# Tuning a nanobody against a RelE/StbE family toxin

The surface this nanobody covered was the face of a helix, together with nearby loops and short stretches of strand, offering a mix of greasy, polar and charged side chains. It belongs to a type II toxin-antitoxin mRNA interferase toxin of the RelE/StbE family, from Candidatus Shapirobacteria. All structures and binding effects described here came from computer predictions, not from measurements at the bench.

Target sequence: MKVIFDTKFRKIIKKRFPKSSMVRYQFTNRLKMFIDDPKNDVLKCHKLTGKMAGLNAMSVNGDVRAIYYMKCEDVACFIDIGTHNQVYGK

Starting nanobody: QVQLQESGGGVVGPGGSLRLACAFSGRISSIRQMAWFRQTPGEERDFVAAINLRNGATSYGDFVEGRFTITRDNAKNTVNLQMNFLKPEDTADYYCAAQVLSRDGRLTDYWGQGTQVTVSS

The two are predicted to dock like this:
Amino acid sequence: MKVIFDTKFRKIIKKRFPKSSMVRYQFTNRLKMFIDDPKNDVLKCHKLTGKMAGLNAMSVNGDVRAIYYMKCEDVACFIDIGTHNQVYGK
Amino acid sequence: QVQLQESGGGVVGPGGSLRLACAFSGRISSIRQMAWFRQTPGEERDFVAAINLRNGATSYGDFVEGRFTITRDNAKNTVNLQMNFLKPEDTADYYCAAQVLSRDGRLTDYWGQGTQVTVSS
């Protein structure tokens, strides 16, 4: 799996989670797993419904999710990262 | 504020075991998860293990492969990392961390000072 980051994602992650934060290290670890196999059960990747239909969520930790869509069969584009309220409650 | 103190690091041979402990104090009711990270010189910290203090759910970094277990002792306000089948590549500084969710929805990190684990052949 290849990954790319939307311009909005790059701004959001820097604002919410500084490079030396727990979430950045956990995201880096989970992203390595996603690149290797996005179907790994640990990632809990799943399709979203309703207003977010066409998007997917990957678990970063118990509170934090990363949001992505499939640009093509082997390229995922990450667009958002945050807590439940930050990504779903908008 | 949250204070963290690690203990239990040391030197062991390959295949050996160590048990790390992290005592946490202060505003502990706001802690969402406790975690362990590790770092070798010249590299970024890597995720080892986490436990959600609300529901007890655990998660592990990619390299753990069932060798480590994170547990919580509610009576002592500690989390422990049992490390089994240790390999030389597990040699690192191990850091305890706490993630706190504030009233405004922000996540704040607290870090311990680290404890060294050395696995020598």
């Amino acid at each position: 799996m290849k990954v790319i980051f939307d311009t909005k994602f790059r701004k959001i992650i820097k604002k919410r989670f500084p490079k030396s934060s727990m979430v950045r290290y956990q995201f880096t670890n989970r992203l390595k797993m996603f690149i290797d196999d996005p179907k790994n059960d640990v990632l809990k990747c799943h399709k979203l419904t309703g207003k977010m239909a066409g998007l997917n969520a990957m678990s970063v930790n118990g509170d934090v999710r990363a949001i992505y869509y499939m640009k093509c069969e082997d390229v995922a584009c990450f667009i958002d990262i945050g807590t439940h309220n930050q990504v779903y409650g908008k | 504020q949250v204070q963290l103190q690690e203990s239990g690091g040391g030197v062991v041979g390959p295949g050996g075991s160590l048990r790390l402990a992290c005592a946490f104090s202060g505003r502990i009711s706001s802690i969402r998860q406790m975690a362990w990270f590790r770092q070798t010189p010249g590299e970024e910290r890597d995720f080892v293990a986490a436990i959600n203090l609300r529901n007890g759910a655990t998660s592990y970094g990619d390299f753990v492969e069932g060798r480590f277990t994170i547990t919580r002792d509610n009576a002592k306000n500690t989390v422990n990392l049992q490390m089994n089948f240790l390999k030389p590549e597990d040699t690192a500084d191990y850091y305890c961390a706490a993630q706190v969710l504030s009233r405004d929805g922000r996540l704040t990190d607290y870090w311990g000072q680290g404890t060294q684990v050395t696995v020598s052949s």

Residues are numbered sequentially along each chain, without an antibody numbering scheme. At the start, the binder's Phe37, Phe47 and Trp111 lay against the target helix around Met22, Tyr25 and Gln26, while binder Arg32 formed a salt bridge with target Asp63. Each mutant was built on the running best and compared with it.

## 1. M34V

M34V, in CDR1, was predicted to be tolerated, with no real change in binding. Neither methionine nor the smaller valine made steady contact with the target. Nearby, binder Gln33 gained a hydrogen bond to target Gln26, while binder Asp46 lost its bond to target Asn29. The starting design remained the running best.

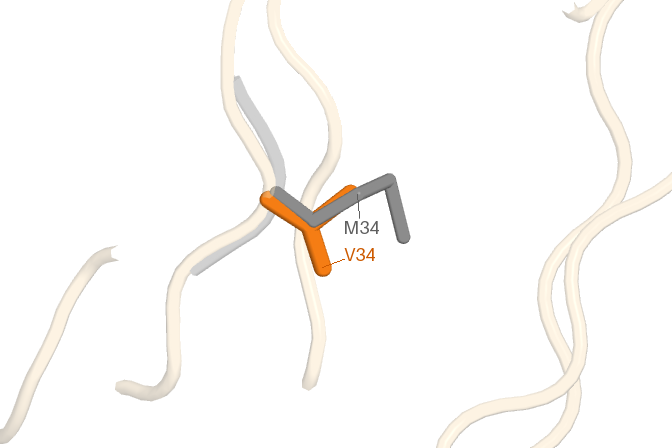
M34V, with no target residue near enough to draw; close-ups show old side chains in gray, new ones in orange and target residues in blue. Throughout, dashed lines are the polar contacts of just the one model drawn; the discussion ignores those that don't recur across predictions.

## 2. Q33E and M34V

Pairing Q33E with M34V gave a predicted gain. Binder Gln33 had rested against target Met22, whereas glutamate hydrogen-bonded to the target's Gln26 and Gly62 backbone and touched Asn61. Binder Ser59 also gained a bond to target Arg30, although binder Asp46 and Tyr60 lost polar contacts.

Since M34V alone had been neutral, Q33E probably made the difference, its carboxylate accepting hydrogen bonds from both helix and loop. Both mutations were carried forward.

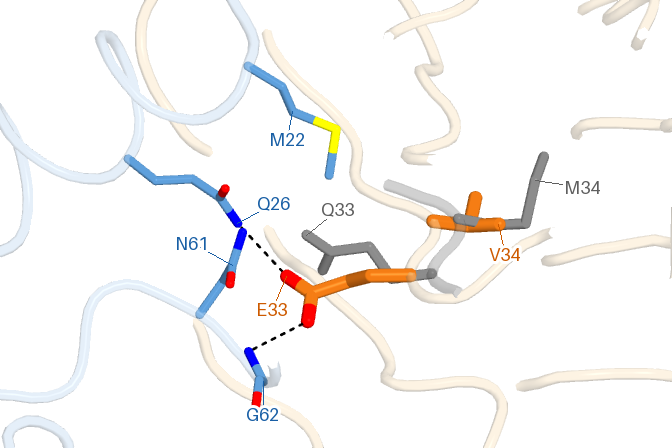
Q33E and M34V, with target Met22, Gln26, Asn61 and Gly62.

## 3. E33H

E33H was expected to hurt badly. Histidine hydrogen-bonded to target Asp63 but gave up glutamate's contacts with Gln26, Asn61 and Gly62. Some framework contacts returned, yet the ring seemed a poor substitute for a flexible acid linking helix and loop. Glu33 stayed.

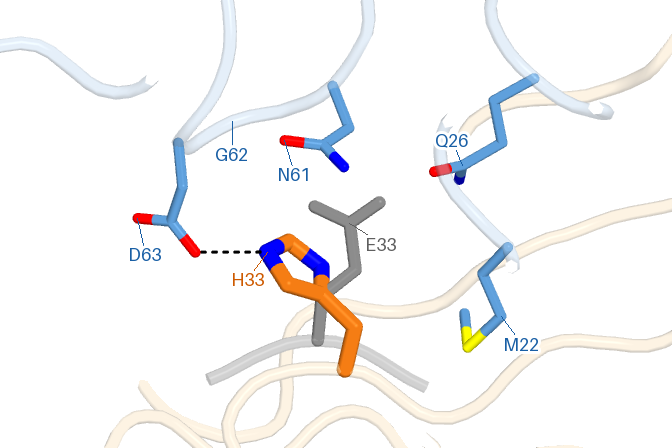
E33H beside target Gln26, Asn61, Gly62 and Asp63.

## 4. D104S and D109S

The CDR3 mutations D104S and D109S were together predicted to be advantageous. Position 104 had no steady target contact in either form. Ser109, like the aspartate before it, lay against target Ser21 and Met22 and hydrogen-bonded to the Met22 backbone.

The new contacts arose elsewhere: binder Ala35 met target Met22, Gln99 bonded to target Asp63, and Trp111 bonded to the backbone of target Ser20. Shedding negative charge may have let CDR3 settle differently, but neither mutation could be credited alone. Both joined the running best.

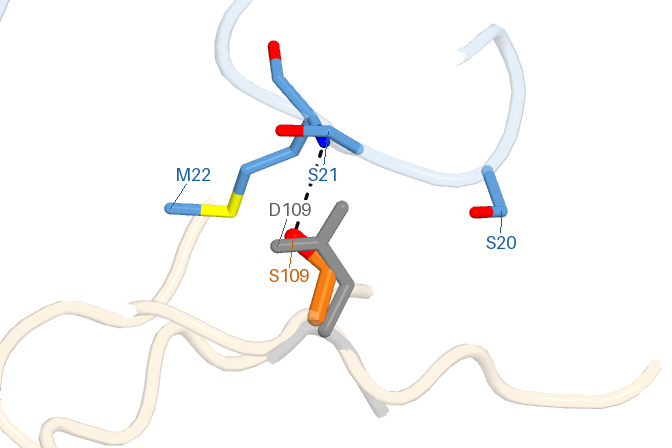
D109S next to target Ser20, Ser21 and Met22.

## 5. E33N and S109D

A large predicted loss followed E33N combined with S109D. Asn33 bonded to target Asp63 instead of reaching Gln26 and Gly62. Asp109 kept serine's contacts, but the recent additions at binder Ala35, Gln99 and Trp111 disappeared. The contacts cast more suspicion on position 33, though this mutant could not separate the two changes. Neither was kept.

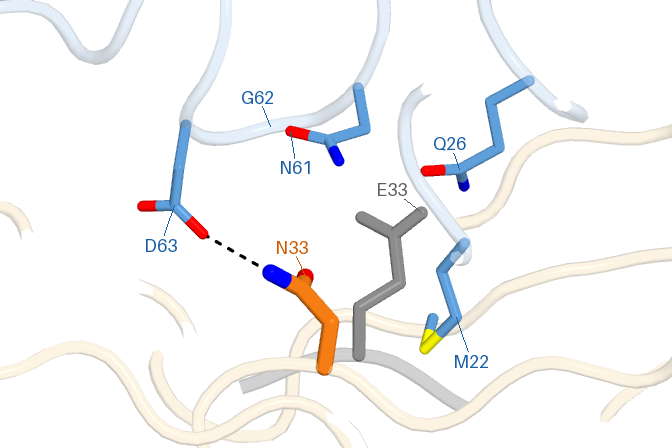
E33N among target Met22, Gln26, Asn61, Gly62 and Asp63.

## 6. R32N and Q99M

R32N with Q99M was predicted to be damaging. In CDR1, the short, neutral Asn32 only grazed target Asp63, ending arginine's salt bridge. In CDR3, Met99 lay against target Met22, Val23, Asn61 and Asp63, but lacked glutamine's hydrogen bonds to the last two. Binder Glu33 also ended up near the like-charged Asp63. Extra greasy contact apparently did not repay the lost polar pairing, and the mutant was dropped.

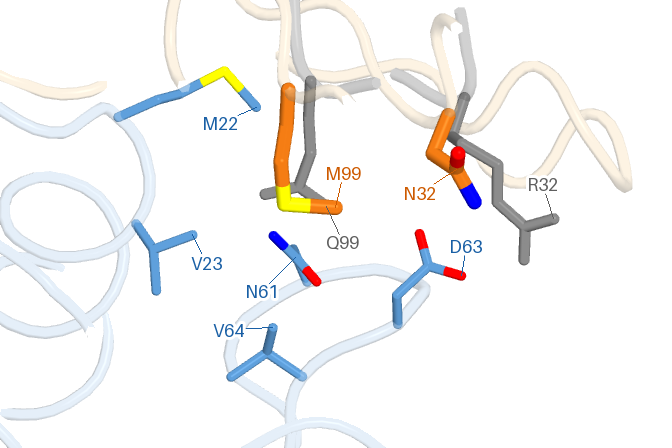
Q99M and R32N, with target Met22, Val23, Asn61 and Asp63.

## 7. E33M and A98L

Together, E33M and A98L were expected to hurt severely. The model could no longer place the nanobody reliably, so there were no new contacts to interpret. Methionine lacks glutamate's carboxylate, and leucine added bulk where CDR3's Ala98 had only brushed target Met22. Either could have been responsible, and both were discarded.

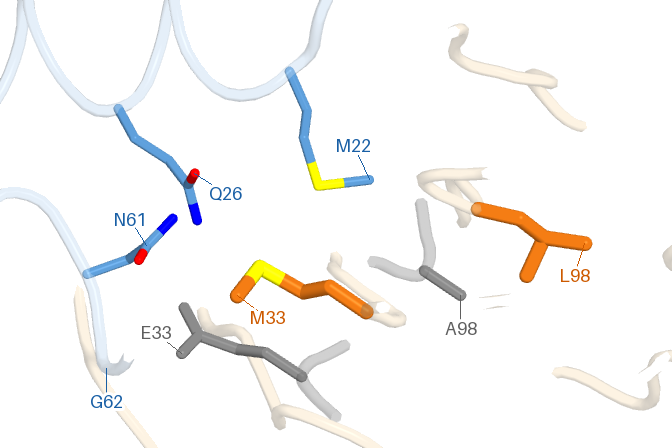
E33M and A98L, shown with target Met22, Gln26, Asn61 and Gly62.

## 8. R32K and S59E

R32K plus S59E brought a steep predicted loss. Lys32 kept the salt bridge to target Asp63, and Glu59 in CDR2 turned serine's hydrogen bond with target Arg30 into a salt bridge. However, binder Glu33 lost its bond to the target's Gly62 backbone, and binder Gln99 its bond to Asp63. Sensible charge pairs may have come at the cost of a disturbed neighboring network. The running best stood.

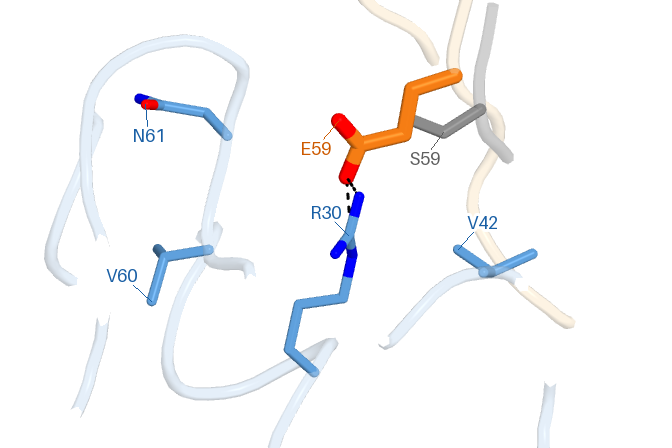
S59E with target Arg30, Val42, Val60 and Asn61.

## 9. A35W

A35W was predicted to be highly damaging, and no trustworthy binding arrangement emerged. The small Ala35 of CDR1 had sat directly against target Met22, so there was probably no room for tryptophan's double ring. Alanine was retained.

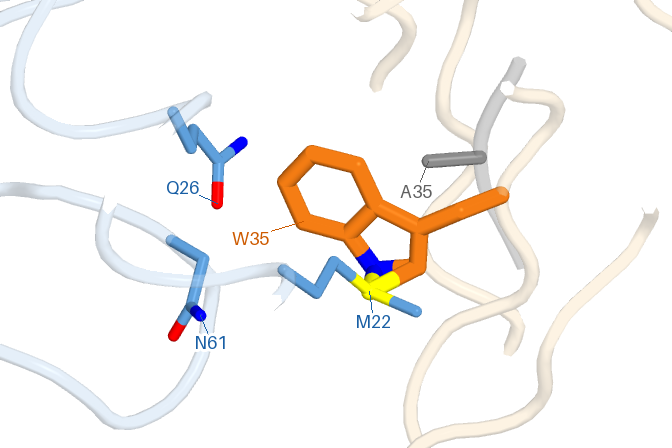
A35W near target Met22, Gln26 and Asn61.

## 10. A50D

A50D, in CDR2, was expected to help. Alanine had hardly reached target Gln26, while aspartate hydrogen-bonded to it and formed a salt bridge with target Arg30. Binder Ser59 also picked up target Val42, though Glu33 slipped away from target Met22.

Gln26 and Arg30 lie one helical turn apart, and a short acid seemed well placed to engage both. This mutant became the running best.

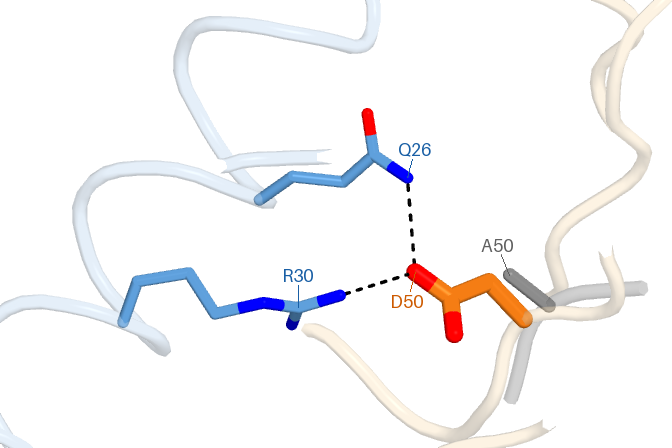
A50D facing target Gln26 and Arg30.

## 11. L107Y

For L107Y in CDR3, the outcome was a large predicted loss. Leucine had nestled against target Asp63 and Thr83; tyrosine kept Thr83 and hydrogen-bonded to Asp63. Despite some added contacts elsewhere, binder Glu33 lost target Gln26, Gln99 lost its bond to target Asn61, and Glu44 lost a salt bridge with target Lys19. The larger ring may have nudged the whole interface out of register, and Leu107 stayed.

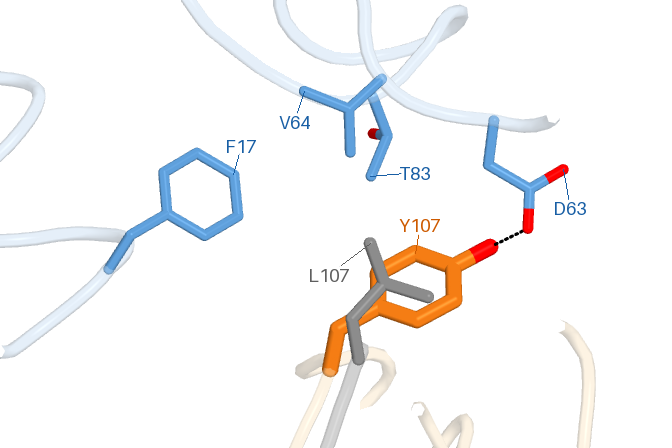
L107Y with target Phe17, Asp63, Val64 and Thr83.

## 12. E33N

On its own, E33N was predicted to be very damaging. Shorter and uncharged, asparagine merely skimmed target Met22, Asn61, Gly62 and Asp63, without glutamate's hydrogen bonds. New contacts from CDR2 and CDR3 did not compensate. This suggested that E33N could also account for mutant 5's loss, and glutamate was kept.

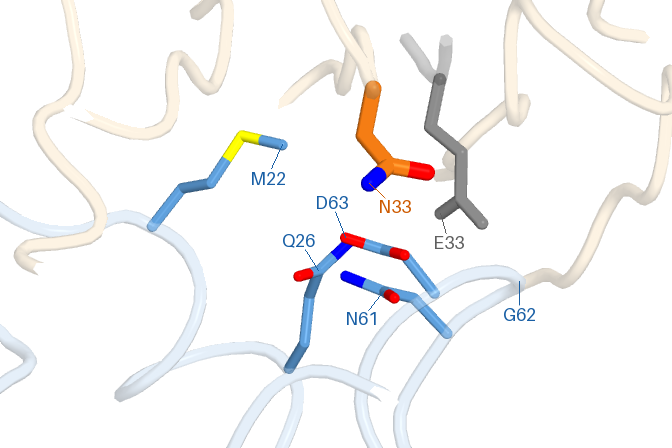
E33N alone, with target Met22, Gln26, Asn61, Gly62 and Asp63.

## 13. S59T and S109Q

The combination of S59T and S109Q was expected to hurt. Thr59 touched the target's Arg30, Met33 and Val42 but lacked serine's hydrogen bond to Arg30. Gln109 still bonded to the target's Met22 backbone, yet no longer nestled against that residue. Binder Ala35 also lost Met22, and Trp111 its bond to target Ser20. Either enlargement could have loosened the fit, so both serines remained.

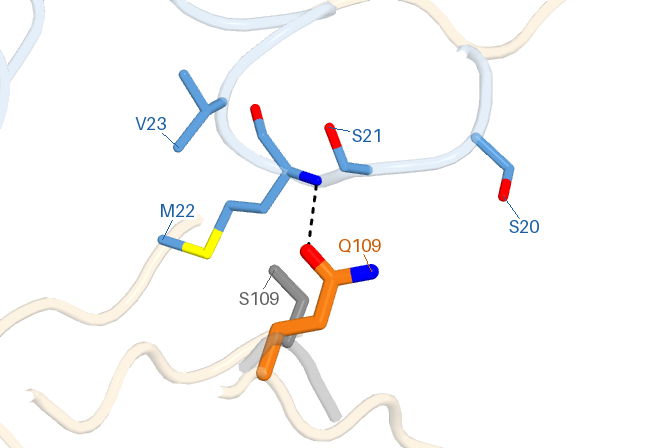
S109Q beside target Ser20, Ser21, Met22 and Val23.

## 14. E33D and D50E

Swapping the acids' lengths with E33D and D50E produced a heavy predicted loss. Asp33 held target Gln26 and touched Met22, but no longer reached Asn61 or Gly62. Glu50 kept aspartate's bonds to target Gln26 and Arg30, while binder Ser59 lost target Arg30 and Val42. With charge unchanged, reach was the likely problem, at one position or both. Neither mutation was adopted.

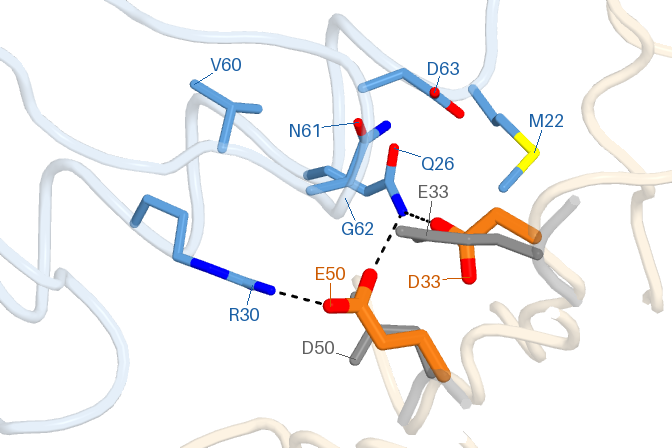
E33D and D50E, with target Gln26, Arg30, Asn61 and Gly62.

## 15. S109D

S109D alone was predicted to be tolerated, with essentially no change. Aspartate kept the contact with target Met22 and the bond to its backbone, although contact with Ser21 faded, as did some contacts of binder Ala35, Glu44 and Ser59. This hinted that mutant 4's gain owed something to D104S, which was never tested alone. Ser109 stayed.

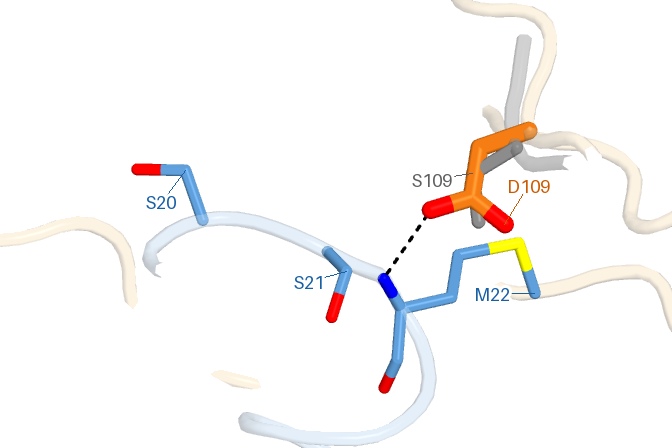
S109D with target Ser20, Ser21 and Met22.

## 16. S109I

S109I was expected to hurt greatly. Isoleucine still lay against target Ser21 and Met22, but the hydrogen bond to the Met22 backbone was gone. Binder Ala35 and Glu44 lost contacts too, but they had done so with the harmless S109D. Serine, aspartate and glutamine had all made the backbone bond, so its absence, perhaps with isoleucine's branched bulk, was the likeliest cause. The mutation was rejected.

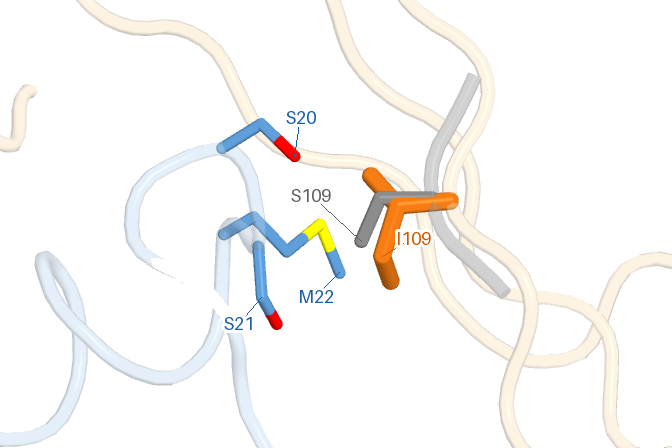
S109I against target Ser20, Ser21 and Met22.

## The final design

The overall best was mutant 10, carrying Q33E, M34V, A50D, D104S and D109S. It was predicted to bind far better than the starting nanobody, with a confidently modelled interface.

Final sequence: QVQLQESGGGVVGPGGSLRLACAFSGRISSIREVAWFRQTPGEERDFVADINLRNGATSYGDFVEGRFTITRDNAKNTVNLQMNFLKPEDTADYYCAAQVLSRSGRLTSYWGQGTQVTVSS

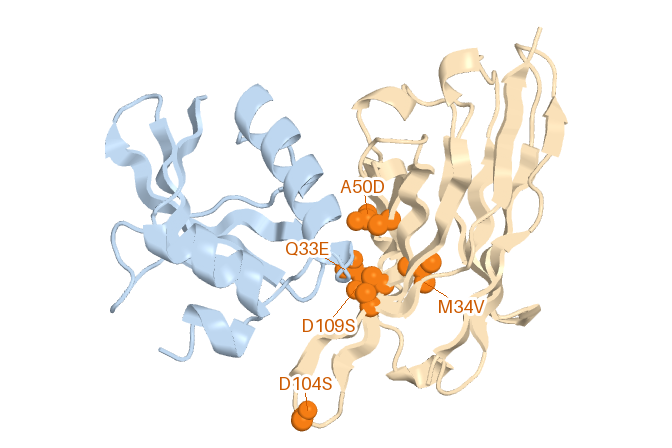
The final complex, with the target in pale blue, the binder in pale orange and side chains that differ from the start as orange spheres.

## What this target wants

The predictions favored a snug, largely hydrophobic seat for target Met22 and Tyr25, built from binder Ala35, Phe37, Ala97 and Trp111, with Phe47 farther along the helix. Of these, only Ala35 was varied, and it did not accommodate tryptophan.

Around that seat, they favored precisely sized polar side chains on the binder: glutamate at 33 to span target Gln26 and the Gly62 backbone, aspartate at 50 for target Gln26 and Arg30, and serine or aspartate at 109 for the Met22 backbone. Binder Arg32 and Gln99 near target Asp63, and Ser59 beside target Arg30, looked worth keeping, though they were only changed in pairs.

The changes to avoid, by these predictions, were replacing Glu33, putting a large aromatic ring at 35 or 107, and trading hydrogen bonds for greasy contact. A new bond was not enough when the surrounding network gave way.